A tryptophan in a loop, just after a pair of arginines, marked this site on the Ner winged helix-turn-helix DNA-binding domain-containing protein from Gammaproteobacteria. The binder was an antibody Fv, with heavy (HC) and light (LC) chains each numbered sequentially. All structures and binding outcomes came from prediction, not measurement.

Target: MMQQDWQSADIIAALKKRGTLLTAVSRNAGLASSTLTNALNRRWPKGERLIAEALGIAPEQIWPSRYR

Starting binder: VH: QVQLVQSGAEVKKPGASVKVSCKASGYTFTGYALHWVRQAPGQGLEWMGTIAPNNGKANYAQKFQGRVSMTRDTSTSTVYMELSSLRYEDTAVYYCARLFAYDGDEDGEETYKAKDYWGQGTLVTVSS VL: QSVLTQPASVSGSPGQSITISCTGTSSNFDYDDDVSWYQQHPGKAPKLMIYEVSKRASGVSSRFSGSKSGNTASLTISGLQAEDEADYYCFSFGEGFKFVFGGGTKLTVL

Co-folded model of the target and the binder:
């Protein structure tokens, strides 16, 4: 299976389509507003699962390369 | 100005329950999770859980799983923490707090430094 | 459960620099984990000093700085002053989307 990781812009757009923002997901988890940006830039399984939960999909669907 | 106002001190017997309230004002109540933190006399800070007021979802520290319930009432901008099966070691000051957030920090604008807001604390004493 | 380990106490003289450590396990800390530091004076609620490892909270003196290397976060206070005498706690986002405080460090200014 040759899936690519989602681009950060596509993650952000998908969150917007569900009526939220990355900063809102972060704040509602009790984190600082900018903290979940770290998961876009590098491997951070805890942040990845928060984003994936907000999108309603598994984190390996968003970042296939991080879950091999 | 952000304010978190907690209910007053409580004295309870072992085995009872206590419900502490935290009324929020001065910000969009449903936009930020609130933390519950306690501190026993002479001891360190202990995180109990978070509640997200937008949907009522809570995460609890494993130590309190099964004994703690965090709820909210959006019509009064109030969160509640209920701790059941109280023991002597539950004697503590209980705080609600909004951590890591600013007014105006809603659309990914990271121009302001974070600030924390704490309730005044609620002393719960468990005594025979 | 994950535990953040801090020294029970540290001390320093006025004007010196002091560093307080906070060591987690690999399950608590990686490059991207959020670490914050709280100051607490006796009888008062805690106050946020540092968030996101190294960012100073609103109104916090530049004498306070934070860093992280591997599984250890550090709070450094330069130009130590008497009012810095307090308890200091690290705080982090741990396993299972749960937060955790370190055990706390009492700073004494001699």
């Amino acid at each position: 299976m040759m899936q690519q990781d989602w681009q950060s812009a596509d993650i952000i757009a998908a969150l917007k389509k569900r009526g939220t923002l990355l900063t809102a997901v972060s704040r509602n988890a009790g984190l600082a507003s900018s903290t979940l940006t770290n998961a876009l830039n590098r491997r951070w399984p805890k942040g990845e699962r928060l984003i994936a939960e907000a999108l309603g999909i598994a984190p390996e669907q968003i970042w296939p390369s991080r879950y091999r | 100005q952000v304010q978190l106002v907690q209910s007053g001190a409580e004295v309870k017997k072992p085995g009872a329950s206590v419900k502490v309230s935290c009324k929020a004002s001065g910000y969009t109540f449903t936009g930020y999770a609130l933390h519950w933190v306690r501190q026993a006399p002479g001891q360190g800070l202990e995180w109990m859980g978070t509640i997200a007021p937008n949907n009522g979802k809570a995460n609890y520290a494993q130590k309190f799983q099964g004994r703690v319930s965090m709820t909210r009432d959006t019509s009064t901008s109030t969160v509640y923490m209920e701790l059941s099966s109280l023991r002597y070691e539950d004697t503590a000051v209980y705080y609600c707090a909004r951590l890591f957030a600013y007014d105006g920090d809603e659309d990914g604008e990271e121009t302001y430094k974070a600030k924390d807001y704490w309730g005044q604390g609620t002393l719960v004493t468990v005594s025979s | 459960q994950s535990v953040l380990t801090q020294p029970a106490s540290v001390s320093g003289s006025p004007g010196q620099s002091i560093t307080i450590s906070c060591t987690g396990t690999s399950s608590n800390f990686d490059y991207d984990d959020d670490v914050s530091w709280y100051q607490q004076h006796p009888g008062k609620a805690p106050k946020l000093m540092i968030y996101e490892v190294s960012k100073r909270a609103s109104g916090v003196s530049s004498r306070f700085s934070g860093s992280k290397s591997g599984n250890t976060a550090s709070l450094t206070i330069s130009g130590l002053q008497a009012e810095d005498e307090a308890d200091y706690y690290c705080f982090s986002f741990g396993e299972g989307f749960k937060f955790v405080f370190g055990g706390g460090t009492k700073l004494t200014v001699l």

The HC met the target around R27 to A32, while the LC reached target W44 and the helix bearing K46, R49 and L50. Each mutant was compared with the reference, the best design so far, which was initially the starting binder.

With A to G at HC position 33, the binder was expected to bind about as tightly. Packing against target N28 disappeared, but the backbone hydrogen bond to target R27 survived, suggesting that the methyl group was dispensable. The reference stayed.

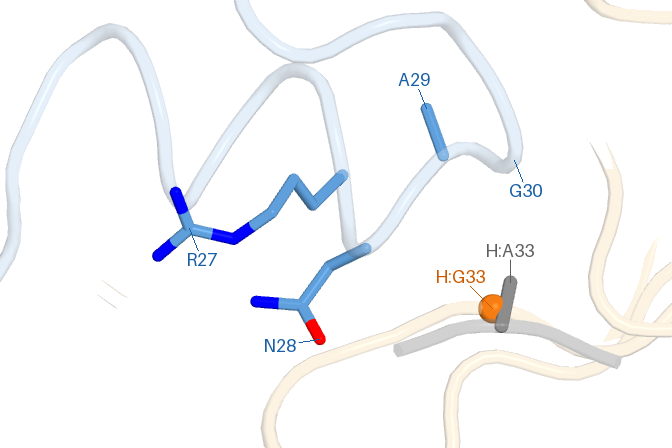
HC A to G at position 33 near target R27 and N28, with the old side chain gray, the new orange and target residues blue. Only one of the repeated predictions is pictured each time, with dashes for its possible hydrogen bonds; the text follows the consensus of the predictions, so the two can differ.

Carrying G to S at HC position 31, N to T at HC position 54 and F to D at LC position 97, the binder was predicted to attach less firmly. No reliable pose emerged. LC F97 had packed against target R49 and L50, a role ill suited to aspartate, although the edits shared the blame.

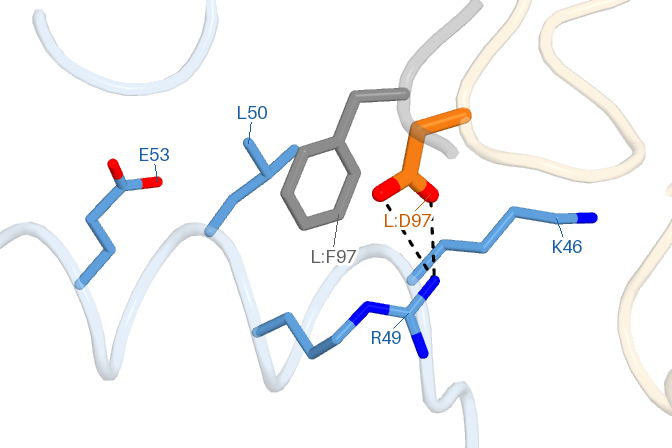
LC F to D at position 97 near target R49 and L50.

The mutant with D to M at LC position 30 was computed to be a much weaker binder. LC D30 had only grazed target W44 and P45, so its contacts did not explain why the mutant lacked a dependable pose.

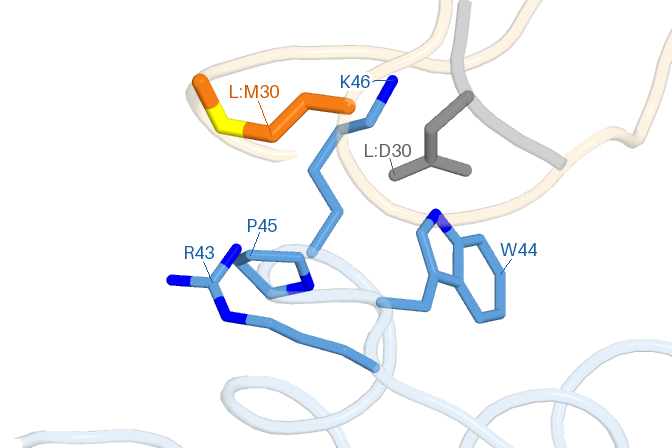
LC D to M at position 30, overlaid on the reference pose near target W44 and P45.

With A to L at HC position 33, G to E at HC position 108 and S to Y at LC position 27, the modelled binder held the target far less firmly. Its placement was uncertain. Every edit added bulk, near target N28, T23 and K46 respectively, so crowding was plausible but could not be traced to one position.

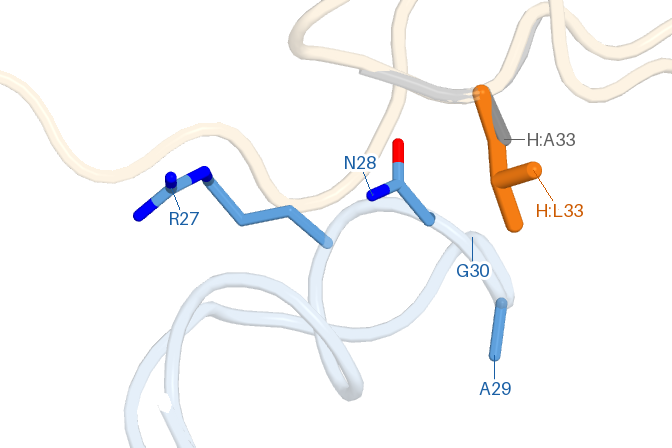
HC A to L at position 33, overlaid on the reference pose near target R27 and N28.

Against the reference, G to D at LC position 94 was predicted to leave binding essentially unchanged. Like glycine, the aspartate only brushed target K46, forming no salt bridge. Nearby contacts were both gained and lost, and the edit was not kept.

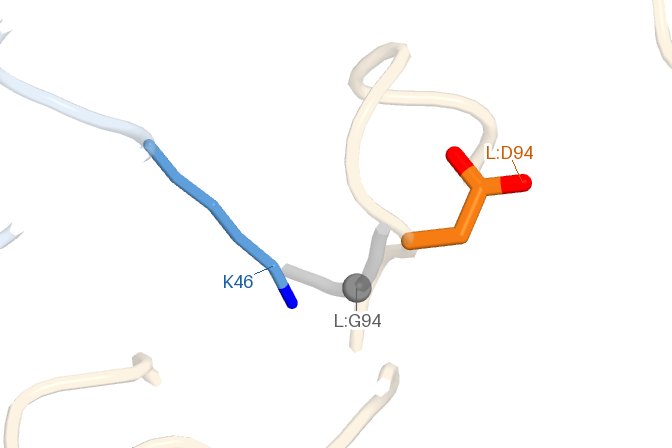
LC G to D at position 94 near target K46.

With E to Y at HC position 106, D to N at HC position 107 and D to S at LC position 32, the binder was expected to bind less tightly. No convincing pose was found. HC E106 had lain against target R27, and LC D32 had formed a salt bridge with target R42. Removing several acids from a basic site may have hurt.

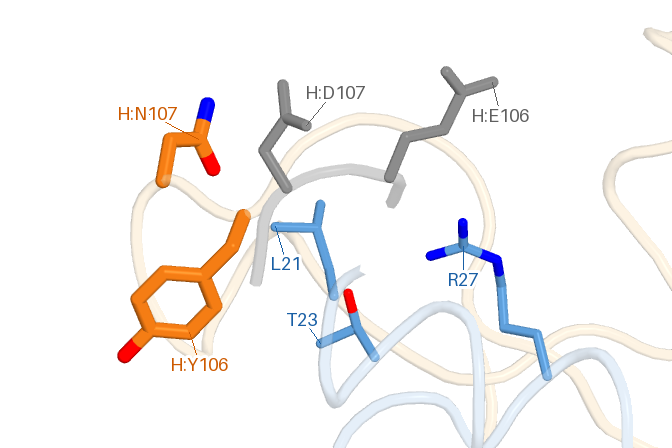
HC E to Y at position 106 and D to N at position 107, overlaid on the reference pose near target T23 and R27.

Carrying F to Y at HC position 100, D to N at HC position 107 and Y to W at LC position 31, the binder was predicted to attach with similar firmness. HC Y100 preserved the packing on target L31 and A32, LC W31 reached target W44, and HC N107 made no lasting contact. Backbone hydrogen bonds to target R27 and K46 were lost elsewhere. The reference stood.

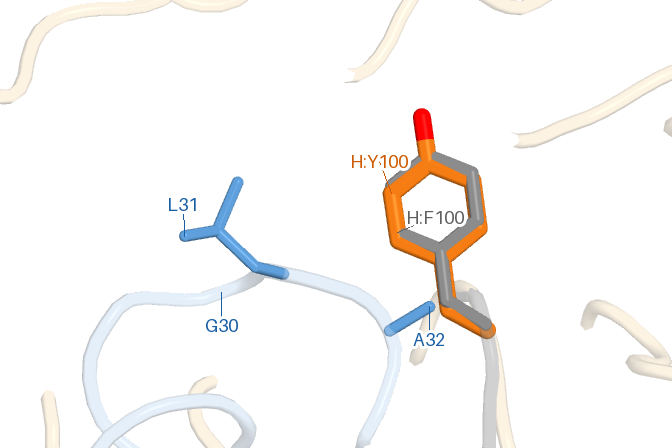
HC F to Y at position 100 near target L31 and A32.

The mutant combining K to G at HC position 57 with F to L at LC positions 93 and 99 was a weaker binder by prediction. It could not be placed reliably. The edits removed the lysine that paired with target E53 and both rings that had packed against target L31.

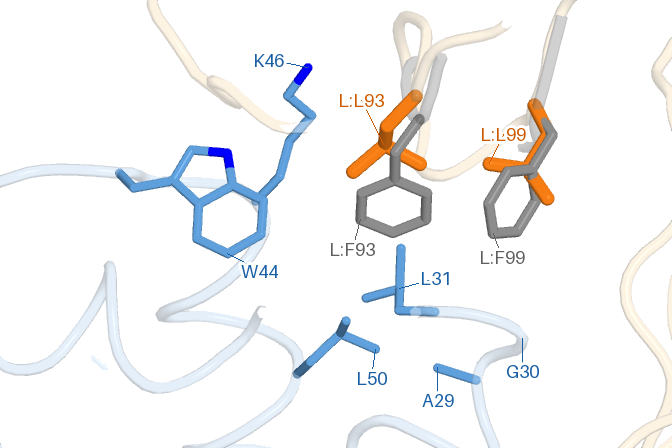
LC F to L at positions 93 and 99, overlaid on the reference pose near target G30, L31 and L50.

With F to I at LC position 99 alone, the modelled binder held the target far less firmly. The pose was again uncertain. The flat ring had rested on target G30 and L31, and a smaller, branched side chain probably could not cover that surface despite being hydrophobic.

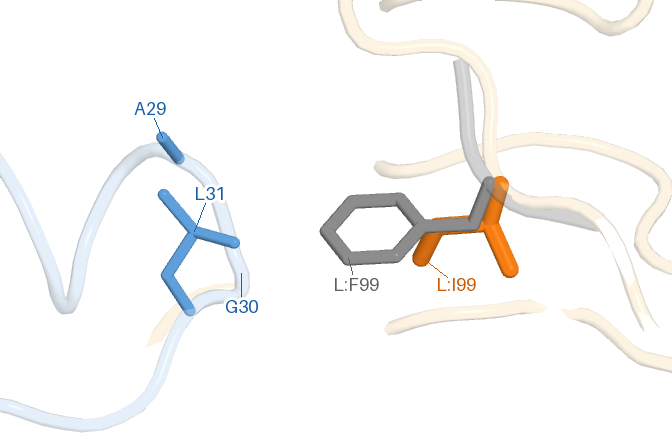
LC F to I at position 99, overlaid on the reference pose near target G30 and L31.

On its own, F to Y at HC position 100 was predicted to leave the binder about as good as the reference. Either ring packed against target L31 and A32, so the hydroxyl seemed tolerated but unhelpful. Phenylalanine was retained.

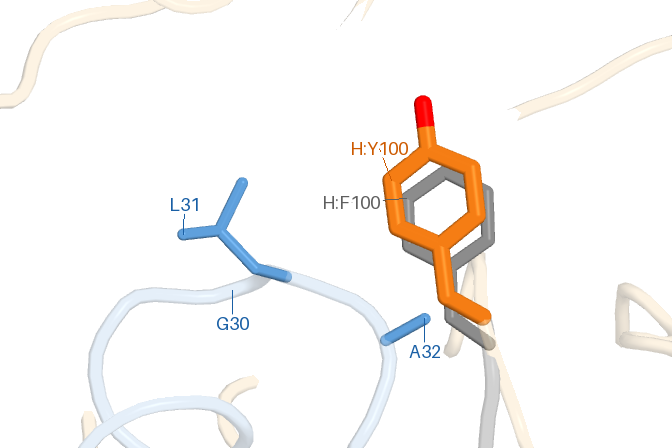
HC F to Y at position 100 beside target G30, L31 and A32.

With K to Q at HC position 57, the binder was expected to bind roughly as tightly. The salt bridge to target E53 vanished without replacement. It evidently contributed little, as is common when water competes for charged groups. The reference was unchanged.

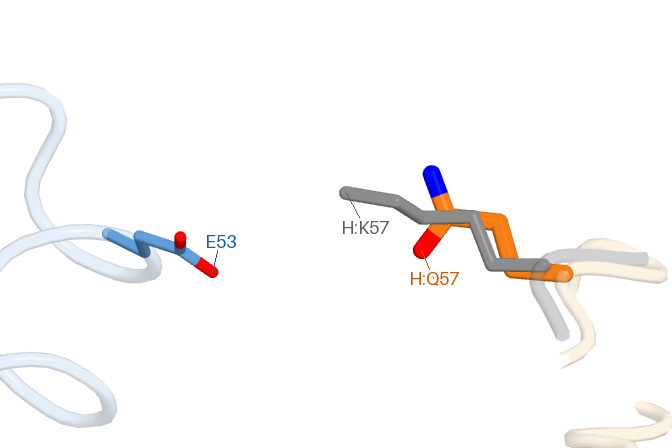
HC K to Q at position 57 near target E53.

Carrying E to H at HC position 110, G to L at LC position 94 and E to D at LC position 95, the binder was predicted to attach far more firmly. LC E95 had only skimmed target K46, whereas the shorter D95 packed against it and formed a salt bridge with target R49. LC F97 also reached target E53, although some backbone hydrogen bonds were lost. LC L94 remained marginal, and HC H110 gave up a faint contact with target S33 and S34. The new charge pair was a plausible cause, but no edit was isolated. This mutant became the reference.

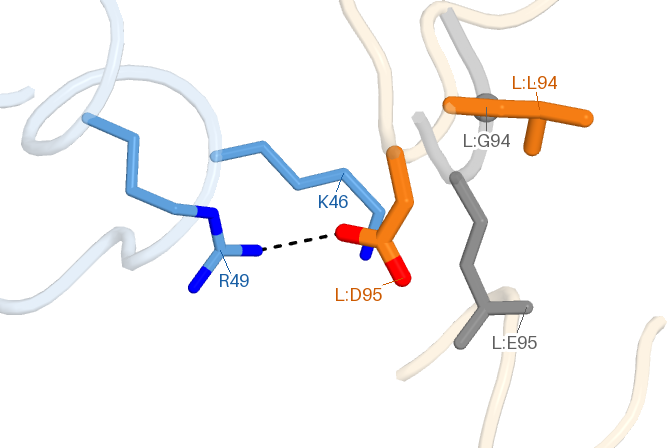
LC E to D at position 95 and G to L at position 94 near target K46 and R49.

The mutant with G to D at HC position 31, F to P at HC position 100 and L back to G at LC position 94 was computed to be a much weaker binder. HC D31 kept the backbone bond to target R27, and HC P100 even added one to target A32. However, LC D95 lost its salt bridge and LC F97 left target E53. The reversion may have reshaped their loop, though either HC edit could have been responsible.

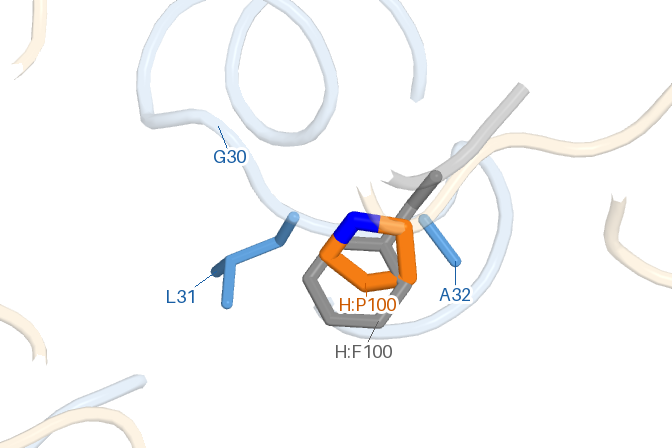
HC F to P at position 100 near target L31 and A32.

With only G to S at HC position 31, the modelled binder held the target far less firmly. The backbone bond to target R27 persisted, so the contacts offered no explanation. Every mutant replacing this glycine had fared poorly, perhaps because the loop needed its conformational freedom.

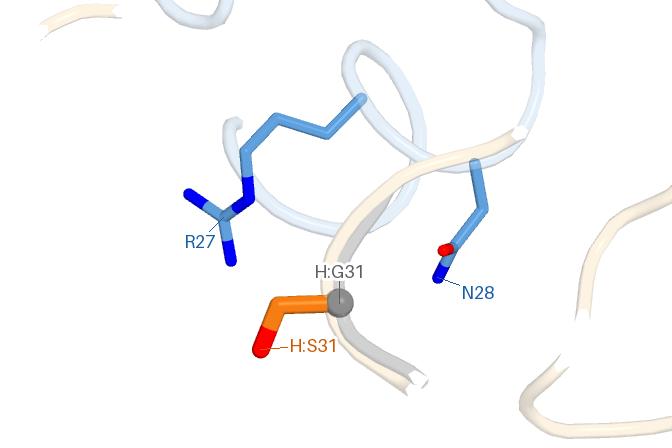
HC G to S at position 31 near target R27 and N28.

Against the reference, F to H at LC position 97 was predicted to make a much poorer binder. No trustworthy pose remained. Phenylalanine had lain across target R49, L50 and E53, and histidine, like the earlier aspartate, was probably too small and polar to replace it.

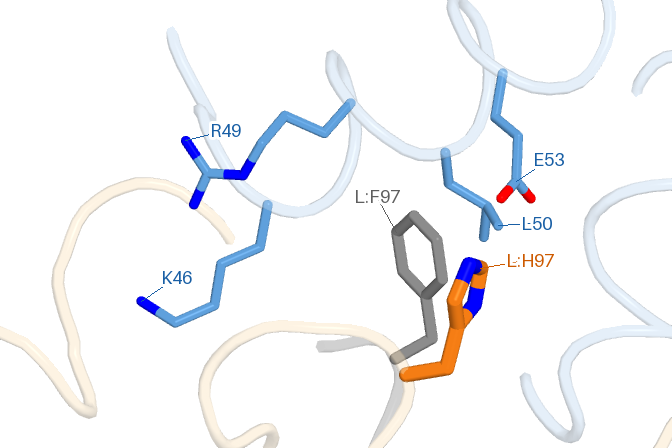
LC F to H at position 97, overlaid on the reference pose near target R49, L50 and E53.

With D to L at LC position 34, the binder was expected to bind more tightly. In the reference, the aspartate had formed a salt bridge with target R42; leucine packed against target W44 instead. Covering the indole apparently outweighed losing both that bridge and a hydrogen bond from LC E52 to target S34. This mutant became the reference.

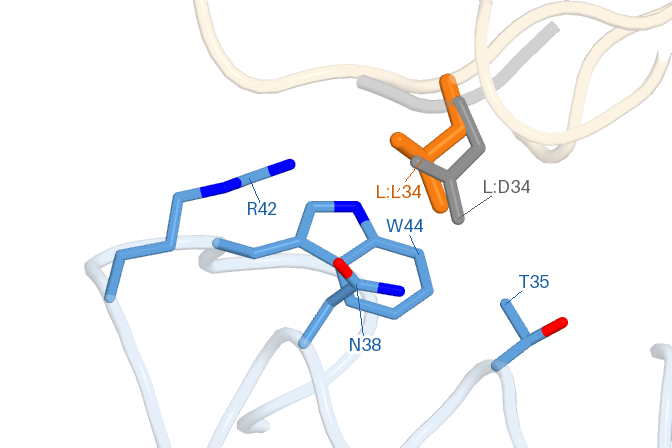
LC D to L at position 34 near target R42 and W44.

Carrying F to V at LC position 93, the binder was predicted to attach far less firmly. The ring had spanned target L31, K46 and L50, whereas valine scarcely reached K46. LC F97 also lost its packing on target R49 and E53, suggesting that F93 supported its neighbors.

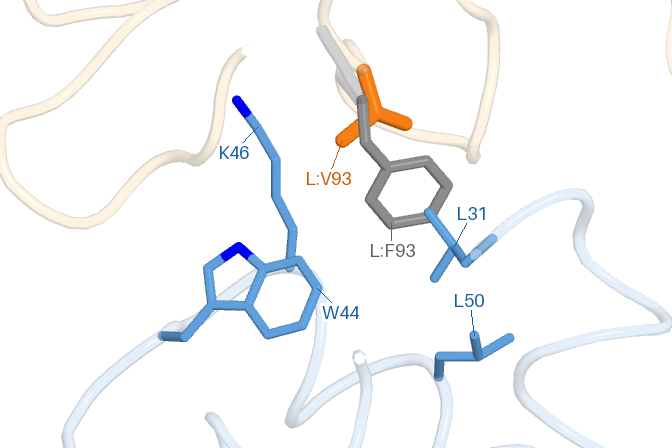
LC F to V at position 93 near target L31, K46 and L50.

The best design therefore carried HC H110 with LC L34, L94 and D95. It had a confidently modelled interface and was predicted to bind far better than the starting binder.

Final binder: VH: QVQLVQSGAEVKKPGASVKVSCKASGYTFTGYALHWVRQAPGQGLEWMGTIAPNNGKANYAQKFQGRVSMTRDTSTSTVYMELSSLRYEDTAVYYCARLFAYDGDEDGEHTYKAKDYWGQGTLVTVSS VL: QSVLTQPASVSGSPGQSITISCTGTSSNFDYDDLVSWYQQHPGKAPKLMIYEVSKRASGVSSRFSGSKSGNTASLTISGLQAEDEADYYCFSFLDGFKFVFGGGTKLTVL

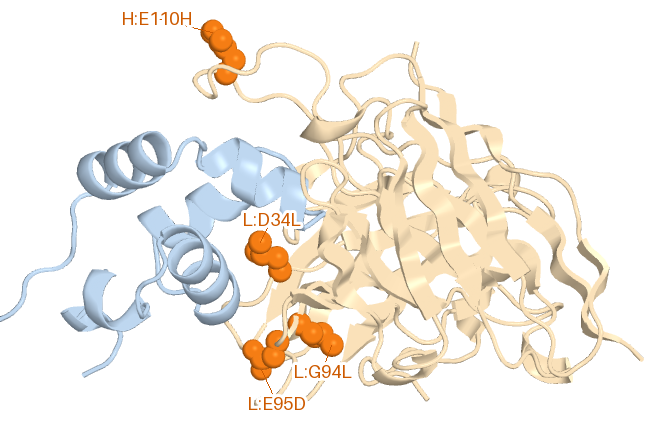
The final complex, with the target pale blue, the binder pale orange and the changed side chains as orange spheres.

The predictions favored phenylalanines at LC positions 93, 97 and 99, covering target G30, L31, L50 and the stems of K46 and R49. They also favored leucine at LC position 34 against target W44 and glycine at HC position 31 beside target R27, while HC position 100 accepted F or Y. Charge appeared useful selectively: the best design paired LC D32, D33 and D95 with target R43, K46 and R49, yet the bridge to target E53 was expendable. The edits to avoid were smaller or more polar replacements for the LC phenylalanines, a side chain at HC position 31, and methionine in place of LC D30.